# Mutating a nanobody against a bacterial DUF1653 protein

The target, a bacterial DUF1653 domain-containing protein: MTEPTPAPATPPAPPEPGIYRHFKGALYEVVGTGRHSETEEPLVFYRKLYDDYSFWVRPLADFVAHVTRGEHDGPRFTRLH

The starting binder, a 123-residue nanobody: QVQLVESGGGLAKPGGSLRLSCVATGTVSSSDNMGWYRQAPGKDRELVAEIAGLGIIDYADSVKGRFTISRDDAKNAVYLQMSDLKSEDTAVYYCNIRRFTETRGILSSEEYWGQGTRVTVSS

Predicted starting complex, target first:
Amino acid sequence: MTEPTPAPATPPAPPEPGIYRHFKGALYEVVGTGRHSETEEPLVFYRKLYDDYSFWVRPLADFVAHVTRGEHDGPRFTRLH
Amino acid sequence: QVQLVESGGGLAKPGGSLRLSCVATGTVSSSDNMGWYRQAPGKDRELVAEIAGLGIIDYADSVKGRFTISRDDAKNAVYLQMSDLKSEDTAVYYCNIRRFTETRGILSSEEYWGQGTRVTVSS
């Protein structure tokens, strides 16, 4: 006899495309979101606006996370526009 | 080492204009963030305007439409054109350069500040 599996938690809303500031100060352009083709994990596509300007991917849950680090206690990324 | 020298501050009347300049010595890259911060007496320093790599610009809400930031990478310079000045713009203005790098997922930065230039807006 097995108990019903609870429904999965609602995933966080995708971040809007735009310019974001990481809590350490660096700027990024969020281009969009997608899902991993095998795991369906939601991912955020973004570009560094510094050093080599490369494109990167990060799990959506990690991108929208709240962070407590040093004196910072707030969002990892904050949308500027 | 990077050293920053601001100029162009002074006294202005409300509605007037000033142009701030900041020239850097040393190695500066077009991928470095360049910007202006200000500090009024008794207040915390706040961002006024910043240019990141690829020409991406961020303005504080209080200055949007009145101030324009620009950079000249050939001269290692950043500028702030201030128009429609208001008394609340009175502050010491600081030039800032911030260089970000990411190595093996670790974001680090180097940060440089100028000595400041005073802007006073009074009737």
């Amino acid at each position: 006899m097995t108990e019903p599996t609870p429904a999965p938690a609602t995933p966080p809303a995708p971040p809007e495309p735009g310019i974001y500031r990481h809590f350490k100060g660096a700027l990024y352009e969020v281009v969009g979101t997608g899902r991993h083709s095998e795991t369906e994990e939601p991912l955020v596509f973004y570009r560094k606006l510094y050093d080599d300007y490369s494109f990167w991917v990060r799990p959506l849950a990690d991108f929208v996370a709240h962070v407590t680090r040093g004196e910072h206690d707030g969002p990892r990324f904050t949308r500027l526009h | 080492q990077v050293q920053l020298v601001e100029s162009g501050g002074g006294l202005a009347k409300p509605g007037g204009s000033l142009r701030l300049s900041c020239v850097a010595t040393g190695t500066v890259s077009s991928s470095d963030n360049m910007g202006w911060y200000r500090q009024a007496p008794g207040k915390d320093r706040e961002l006024v305007a910043e240019i990141a790599g690829l020409g991406i610009i961020d303005y504080a809400d209080s200055v949007k439409g009145r101030f324009t930031i620009s950079r000249d990478d050939a001269k290692n310079a950043v500028y702030l054109q201030m128009s429609d000045l208001k008394s609340e713009d009175t502050a010491v203005y600081y030039c800032n350069i911030r260089r970000f790098t990411e190595t093996r997922g670790i974001l680090s930065s180097e940060e440089y500040w100028g000595q400041g230039t005073r802007v006073t807006v009074s009737s």

Residues are numbered sequentially along each chain, not by an antibody scheme. All structures and outcomes here come from a prediction model, and real binding may differ.

The site combines target strands, which carry I19, R21, G25, A26, L27, R47, L80 and H81, with loops bearing K24, L49, Y50, D51 and Y53. The binder's CDR2 lies against the strands and L49, with E50 and D58 forming salt bridges to target R21. CDR1 meets the loop around target Y53, while CDR3 contacts target Y50 and the stretch from H22 to A26. Mutations are always in the binder. Each variant is compared with the working design, the best so far, which at first is the starting binder.

Variant 1. I57T and D58N in CDR2, with E102L in CDR3, rank far worse. Binder I57 had a backbone hydrogen bond to target H81, D58 paired with target R21, and E102 hydrogen-bonded to target Y50. Neither asparagine nor leucine carries the old charge, but the model cannot place this variant confidently, and no single mutation can be blamed.

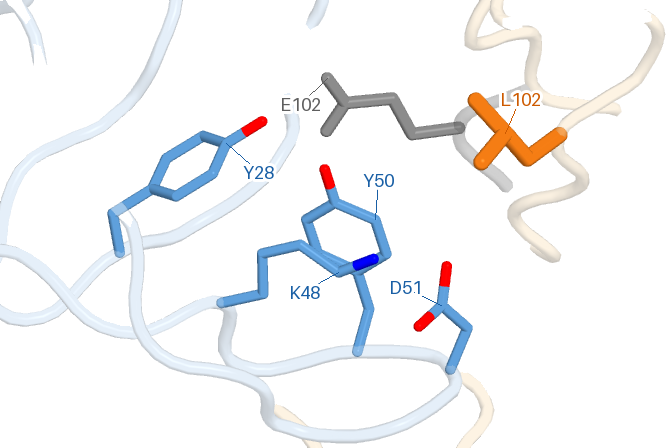
E102L laid onto the earlier pose near target Y50 and D51, with the old side chain gray, the new one orange and target residues blue. Only one of the repeated predictions is pictured each time, with dashes for its possible hydrogen bonds; the description keeps to bonds found in a majority of the models.

Variant 2. S31Y in CDR1 and L54T in CDR2 are predicted to be harmful. Binder S31 rested against target Y50, D51 and Y53, and L54 against target R47 and Y53. No reliable pose emerges. Tyrosine may crowd the loop, or threonine may offer too little nonpolar surface.

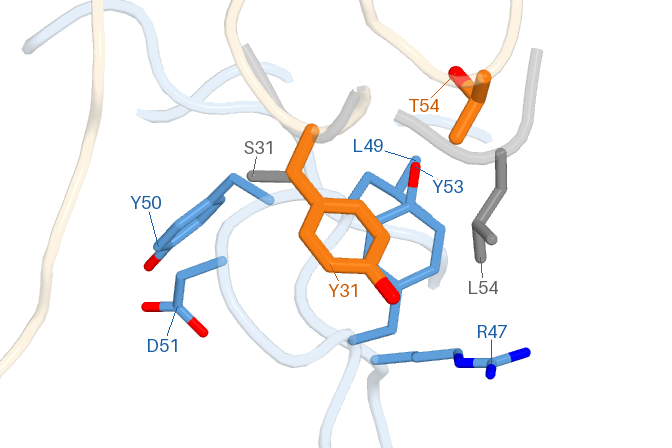
S31Y and L54T beside target R47, Y50, D51 and Y53.

Variant 3. With S31V, N33M and G53W, the binder scores far below the working design. Binder S31 lay against the target's Y50 loop, N33 grazed target G25, L27 and L49, and G53 shared a backbone hydrogen bond with L49. All three replacements add nonpolar bulk, but the uncertain pose hides which one matters.

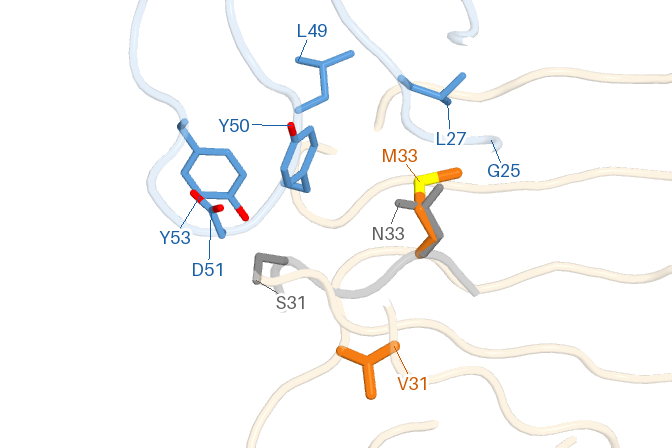
S31V and N33M laid onto the earlier pose near target G25, L27 and Y50.

Variant 4. S31N, A52G and L54I are expected to hurt badly. In CDR2, glycine removes the methyl group that binder A52 set against target L27, and isoleucine reshapes the side chain that met target R47 and Y53. Asparagine enlarges the residue beside target D51. No dependable placement is found, so these remain possible causes.

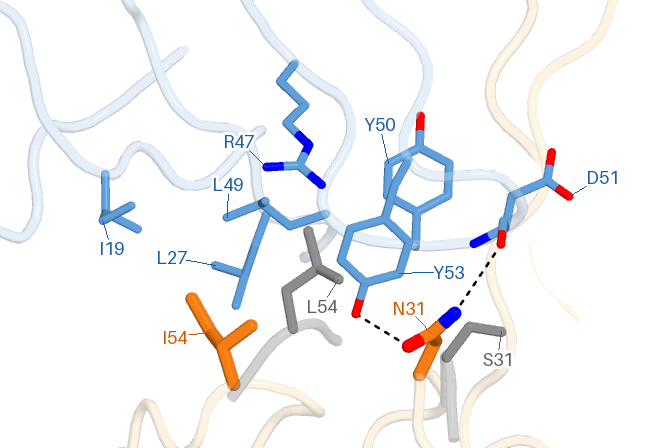
S31N and L54I among target R47, Y50, D51 and Y53.

Variant 5. N33V, D58N and E102K together rank much worse. Binder N33 had only glancing contacts, whereas D58 and E102 made polar links to target R21 and Y50. One negative charge is removed and another reversed, but without a trustworthy pose their effects cannot be separated from that of the valine.

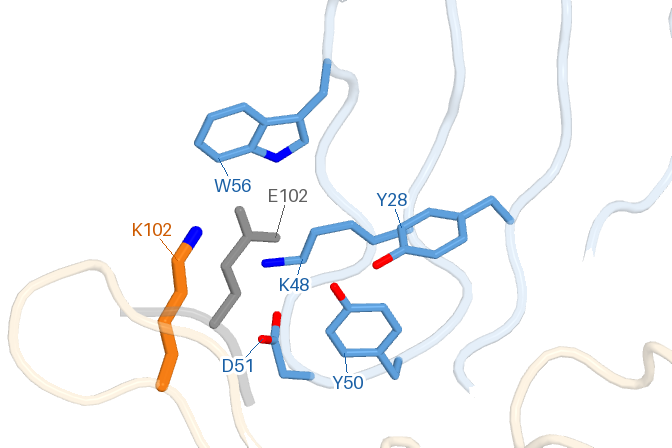
E102K laid onto the earlier pose near target K48, Y50 and D51.

Variant 6. G53Y is predicted to be tolerated, with little change in rank, and is not kept. The glycine's backbone bond to target L49 gives way to ring packing on target L49 and Y53. Binder S31 gains a hydrogen bond to target Y53, and L54 and I56 reach target I19 and L27, respectively. However, binder E50 loses its salt bridge, and S31 and L54 each give up a packing contact. Gains and losses seem to cancel.

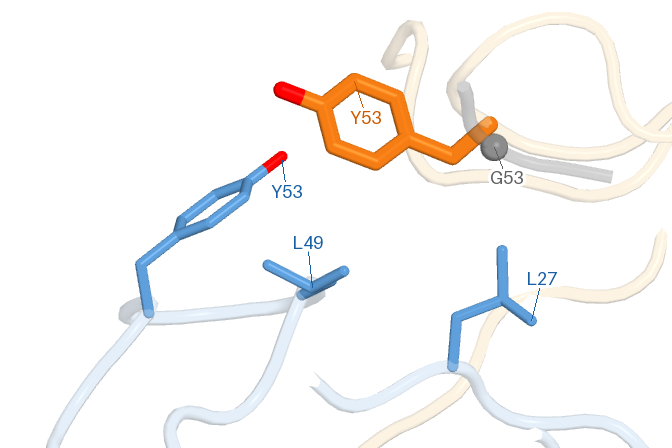
G53Y near target L27, L49 and Y53, with the old binder laid onto the new pose.

Variant 7. D58N alone ranks better and becomes the working design. The asparagine still touches target L80 but gives up the salt bridge to R21. The backbones of binder S31 and E102 gain hydrogen bonds to target Y53 and D51, while binder L107 loses one to K24. With binder E50 already pairing with target R21, a second acid may be unnecessary. This mutation was also in variants 1 and 5, so a poor combination can conceal a useful change.

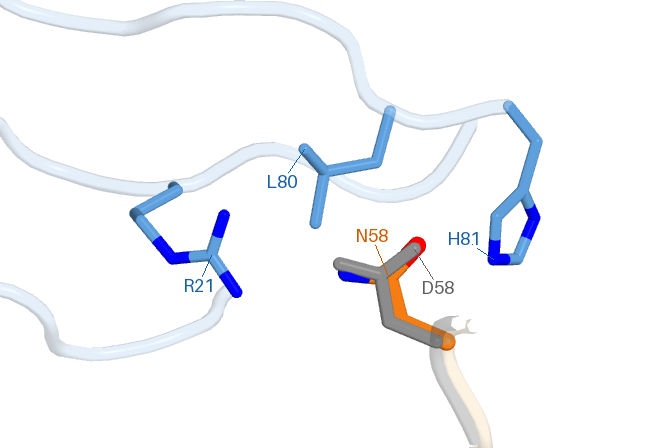
D58N beside target R21, L80 and H81.

Variant 8. N33Q in CDR1 and I56V in CDR2 are predicted to be helpful, and both are carried forward. Binder N33 only brushed target L27, whereas the longer glutamine hydrogen-bonds to the backbone of target G25. Valine keeps isoleucine's packing on target I19 and L49, and binder S31 loses its backbone bond to target Y53. The glutamine's reach is a plausible explanation, though neither mutation is tested alone.

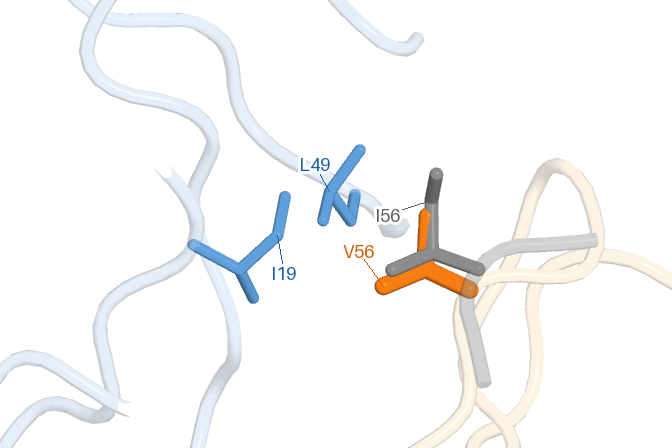
I56V against target I19 and L49.

Variant 9. R98H and E102L, both in CDR3, are predicted to be very damaging. Histidine might ease the repulsion between binder R98 and target R21, but leucine cannot make the side-chain hydrogen bond that E102 had with target Y50. The pose is unresolved. E102L has now appeared in two poor variants, which is suggestive but not proof.

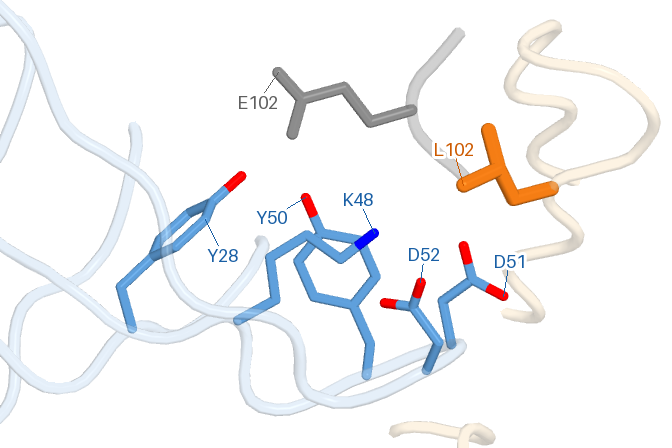
E102L laid onto the earlier pose near target Y28, Y50 and D51.

Variant 10. The combination S31F, E102H and L107Q scores far below the working design. Binder F31 loses the serine's hold on the target loop, and H102 touches target W56 instead of bonding to Y50. Binder L107 had packed on target H22, K24, A26 and Y50; glutamine trades these for a hydrogen bond to Y28. Binder D32 now meets target Y50, which apparently cannot make up for the lost packing.

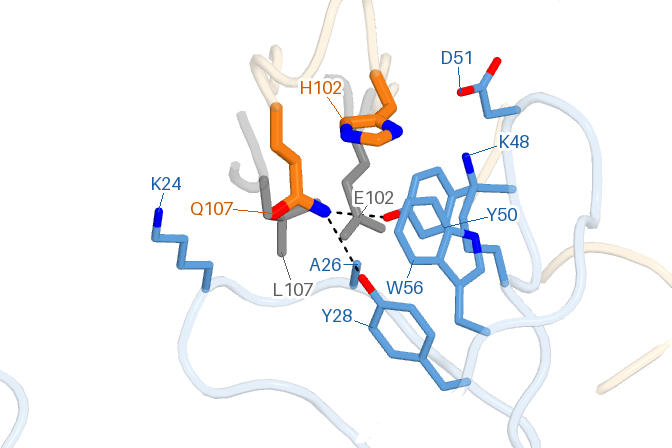
L107Q and E102H near target K24, Y28, Y50 and W56.

Variant 11. F100E and T101K in CDR3 are expected to hurt severely. Binder F100 covered target G25, A26 and Y50, while T101 only skimmed Y50 and D51. The model settles on no convincing pose. Putting a charge where an aromatic ring covered a largely nonpolar patch is the likelier problem, though the lysine may contribute.

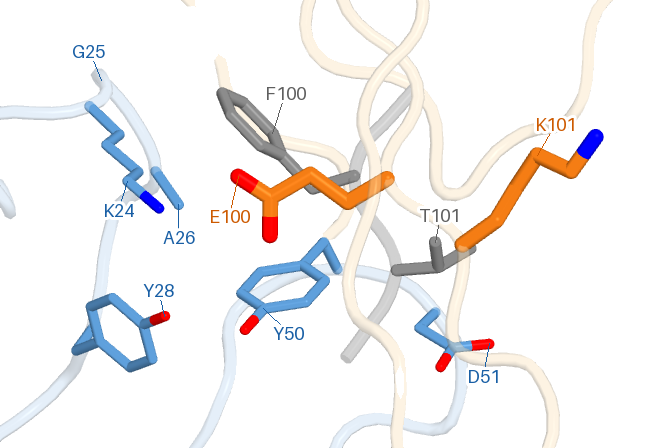
F100E and T101K laid onto the earlier pose near target G25, A26, Y50 and D51.

Variant 12. N58S, F100M and E102R rank far worse. They replace the binder residues that touched target L80, covered G25 and A26, and bonded to Y50. Methionine is nonpolar but lacks phenylalanine's flat face. That may matter, although three changes and a doubtful pose allow no firm conclusion.

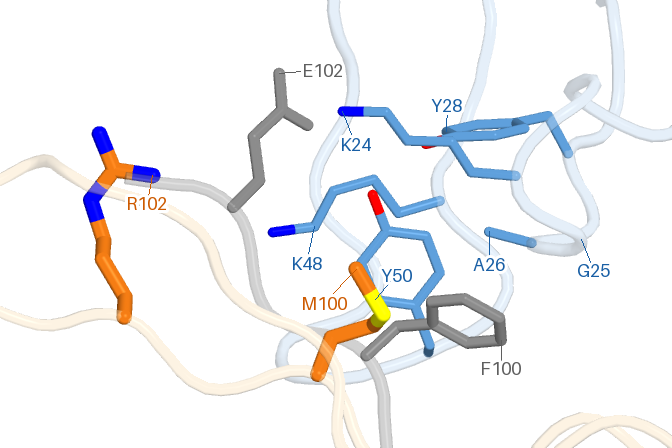
F100M and E102R laid onto the earlier pose near target G25, A26 and Y50.

Variant 13. I57T, E102K and T103G are predicted to be advantageous, and all three join the working design. Binder T57 keeps the backbone bond to target H81, which needs no particular side chain. Binder K102 gives up the glutamate's bond to target Y50 but packs on Y50 and W56, with a backbone bond to D51. Its long aliphatic stem may suit those rings despite the nearby positive charge of target R58. Binder position 103 has no stable contact before or after. The credit is shared, and E102K's presence in variant 5 suggests that context matters.

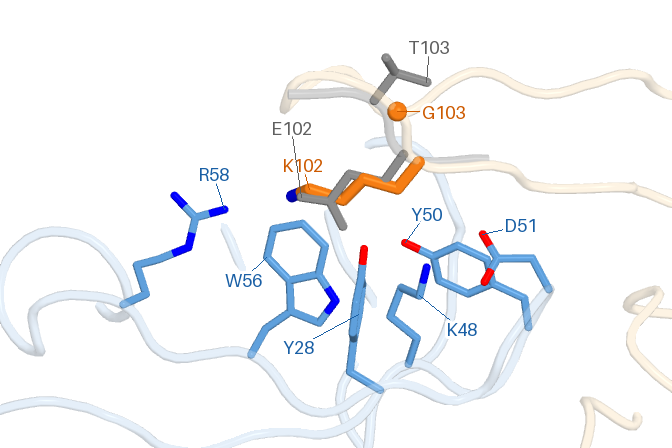
E102K and T103G near target Y50, D51, W56 and R58.

Variant 14. S30R in CDR1 and T101L in CDR3 are predicted to be harmless but bring no clear gain, so neither is kept. Before and after, binder position 30 only grazes target Y53, and position 101 target Y50 and D51. Both probably lie too near the rim for these substitutions to matter.

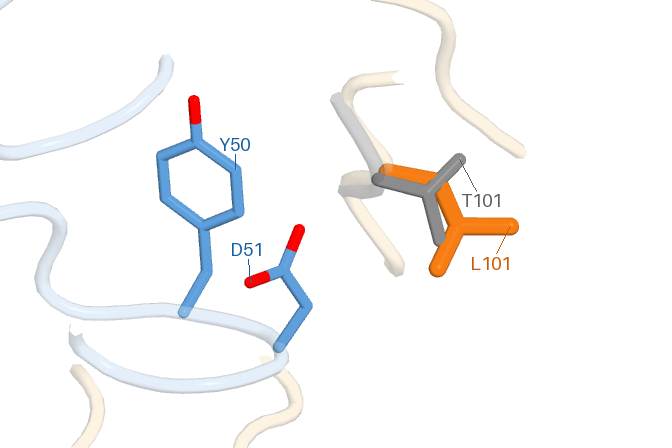
T101L beside target Y50 and D51.

Variant 15. E50G in CDR2 and R98G in CDR3 rank much worse. Binder E50 had supplied the remaining salt bridge to target R21 and packed on L27, while R98 lightly touched target K24 and G25. Neither glycine holds a contact, although binder Q33 now meets target A26. Losing the glutamate is the more obvious cost, but two glycines may also loosen the binder's own structure.

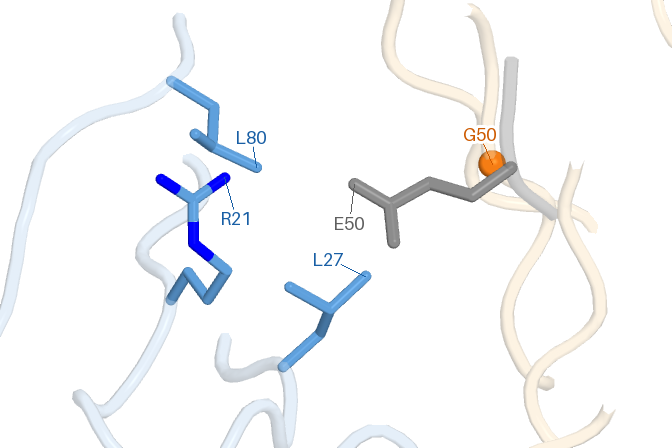
E50G near target R21, L27 and L80.

Variant 16. A52L by itself is predicted to be strongly harmful. The leucine keeps alanine's contact with target L27 and adds L49. Around it, binder Q33 loses its bond to target G25, E50 its packing on L27, and G53 its backbone bond to L49. The larger side chain probably wedges the two surfaces apart, so an added contact can cost more than it brings.

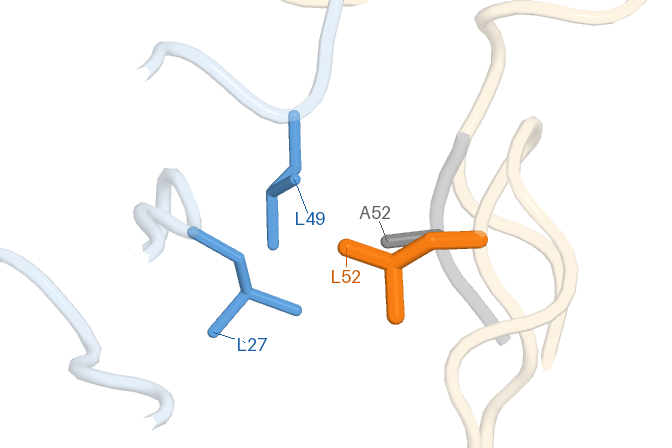
A52L against target L27 and L49.

Variant 17. S30F, F100W and K102R score far below the working design. Binder S30 was peripheral, but F100 and K102 both lay against target Y50. Tryptophan and arginine preserve aromatic character and charge while changing size and shape. The fit there may be tight, though the model offers no reliable pose to check.

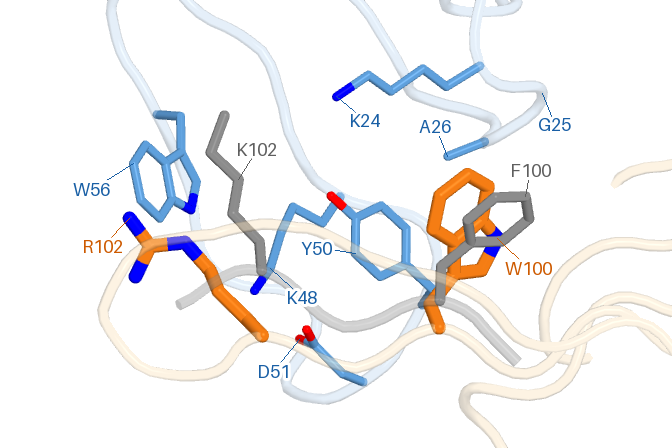
K102R and F100W laid onto the earlier pose near target A26, Y50 and W56.

Variant 18. Q33L and G53I are expected to be highly damaging. Binder Q33 hydrogen-bonded to the target backbone at G25 and L27, which a leucine side chain cannot do. Isoleucine's branching may disturb the backbone at binder G53, which bonded to target L49, although bulk alone was tolerated with tyrosine. The placement is too uncertain to decide between them.

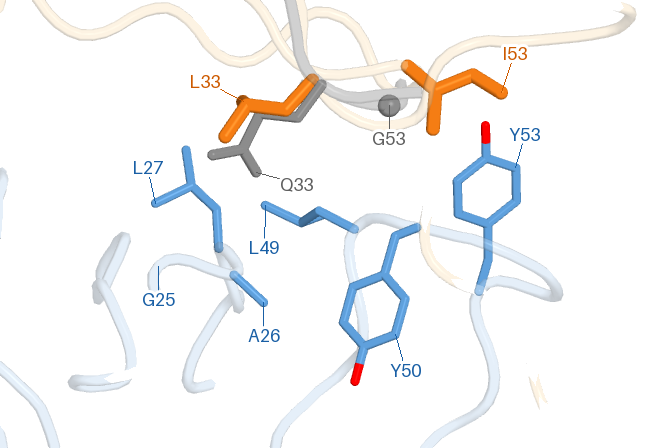
Q33L and G53I laid onto the earlier pose near target G25, L27 and L49.

Variant 19. With S31R, A52I and L54S, the design ranks far worse. Binder R31 bonds to the backbone of target D51 but leaves Y50, I52 shifts from target L27 to L49, and S54 loses leucine's packing on target R47 and Y53. As with A52L, binder E50 comes away from target L27 and G53 loses its backbone bond, again suggesting crowding at position 52.

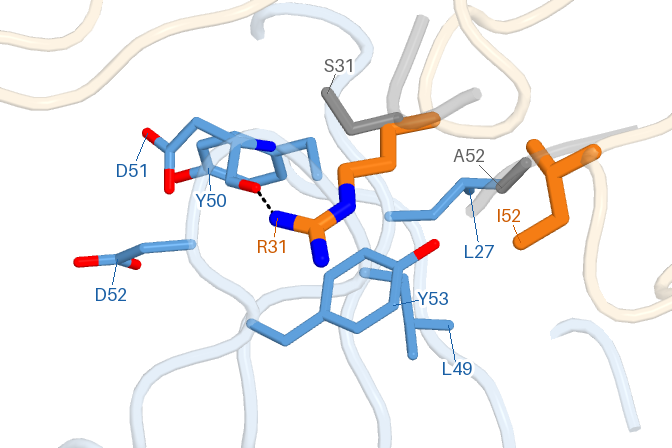
S31R and A52I near target L27, L49, D51 and Y53.

The best design overall is variant 13, which carries N33Q, I56V, I57T, D58N, E102K and T103G. It ranks far above the starting binder, and its interface is predicted with moderate confidence.

Its sequence: QVQLVESGGGLAKPGGSLRLSCVATGTVSSSDQMGWYRQAPGKDRELVAEIAGLGVTNYADSVKGRFTISRDDAKNAVYLQMSDLKSEDTAVYYCNIRRFTKGRGILSSEEYWGQGTRVTVSS

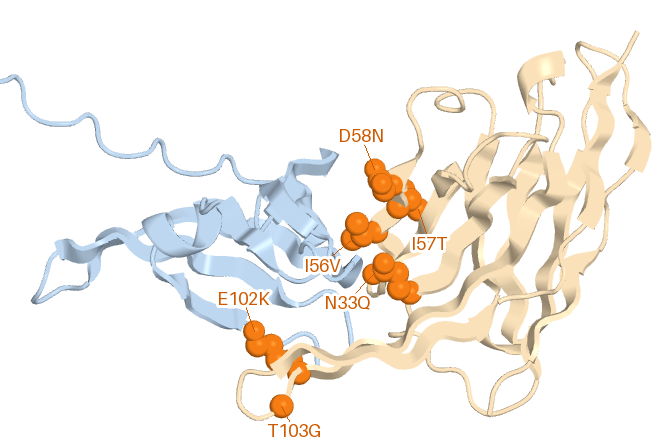
The final complex, with the target pale blue, the binder pale orange and side chains that differ from the start as orange spheres.

The predictions favor a binder whose CDR2 lies close against the target. That means a small alanine at 52 over target L27, with backbone bonds from binder 53 and 57 to target L49 and H81. Nonpolar side chains at binder 54 and 56 cover target R47 and Y53, and I19 and L49, respectively. Target R21 appears best served by one acid, binder E50, with a neutral asparagine at 58. In CDR1, the favored residues are a small serine at 31 and a glutamine at 33 that reaches the target backbone. In CDR3, F100, L107 and the stem of K102 gather around target Y50.

The clearest thing to avoid is extra bulk at binder 52. Replacing S31, L54, F100 or L107, or removing the polar side chains at 33 and 50, also accompanies worse predictions, though only in combination with other mutations. Binder positions 30 and 101 look permissive, but the substitutions tried there offer no predicted gain.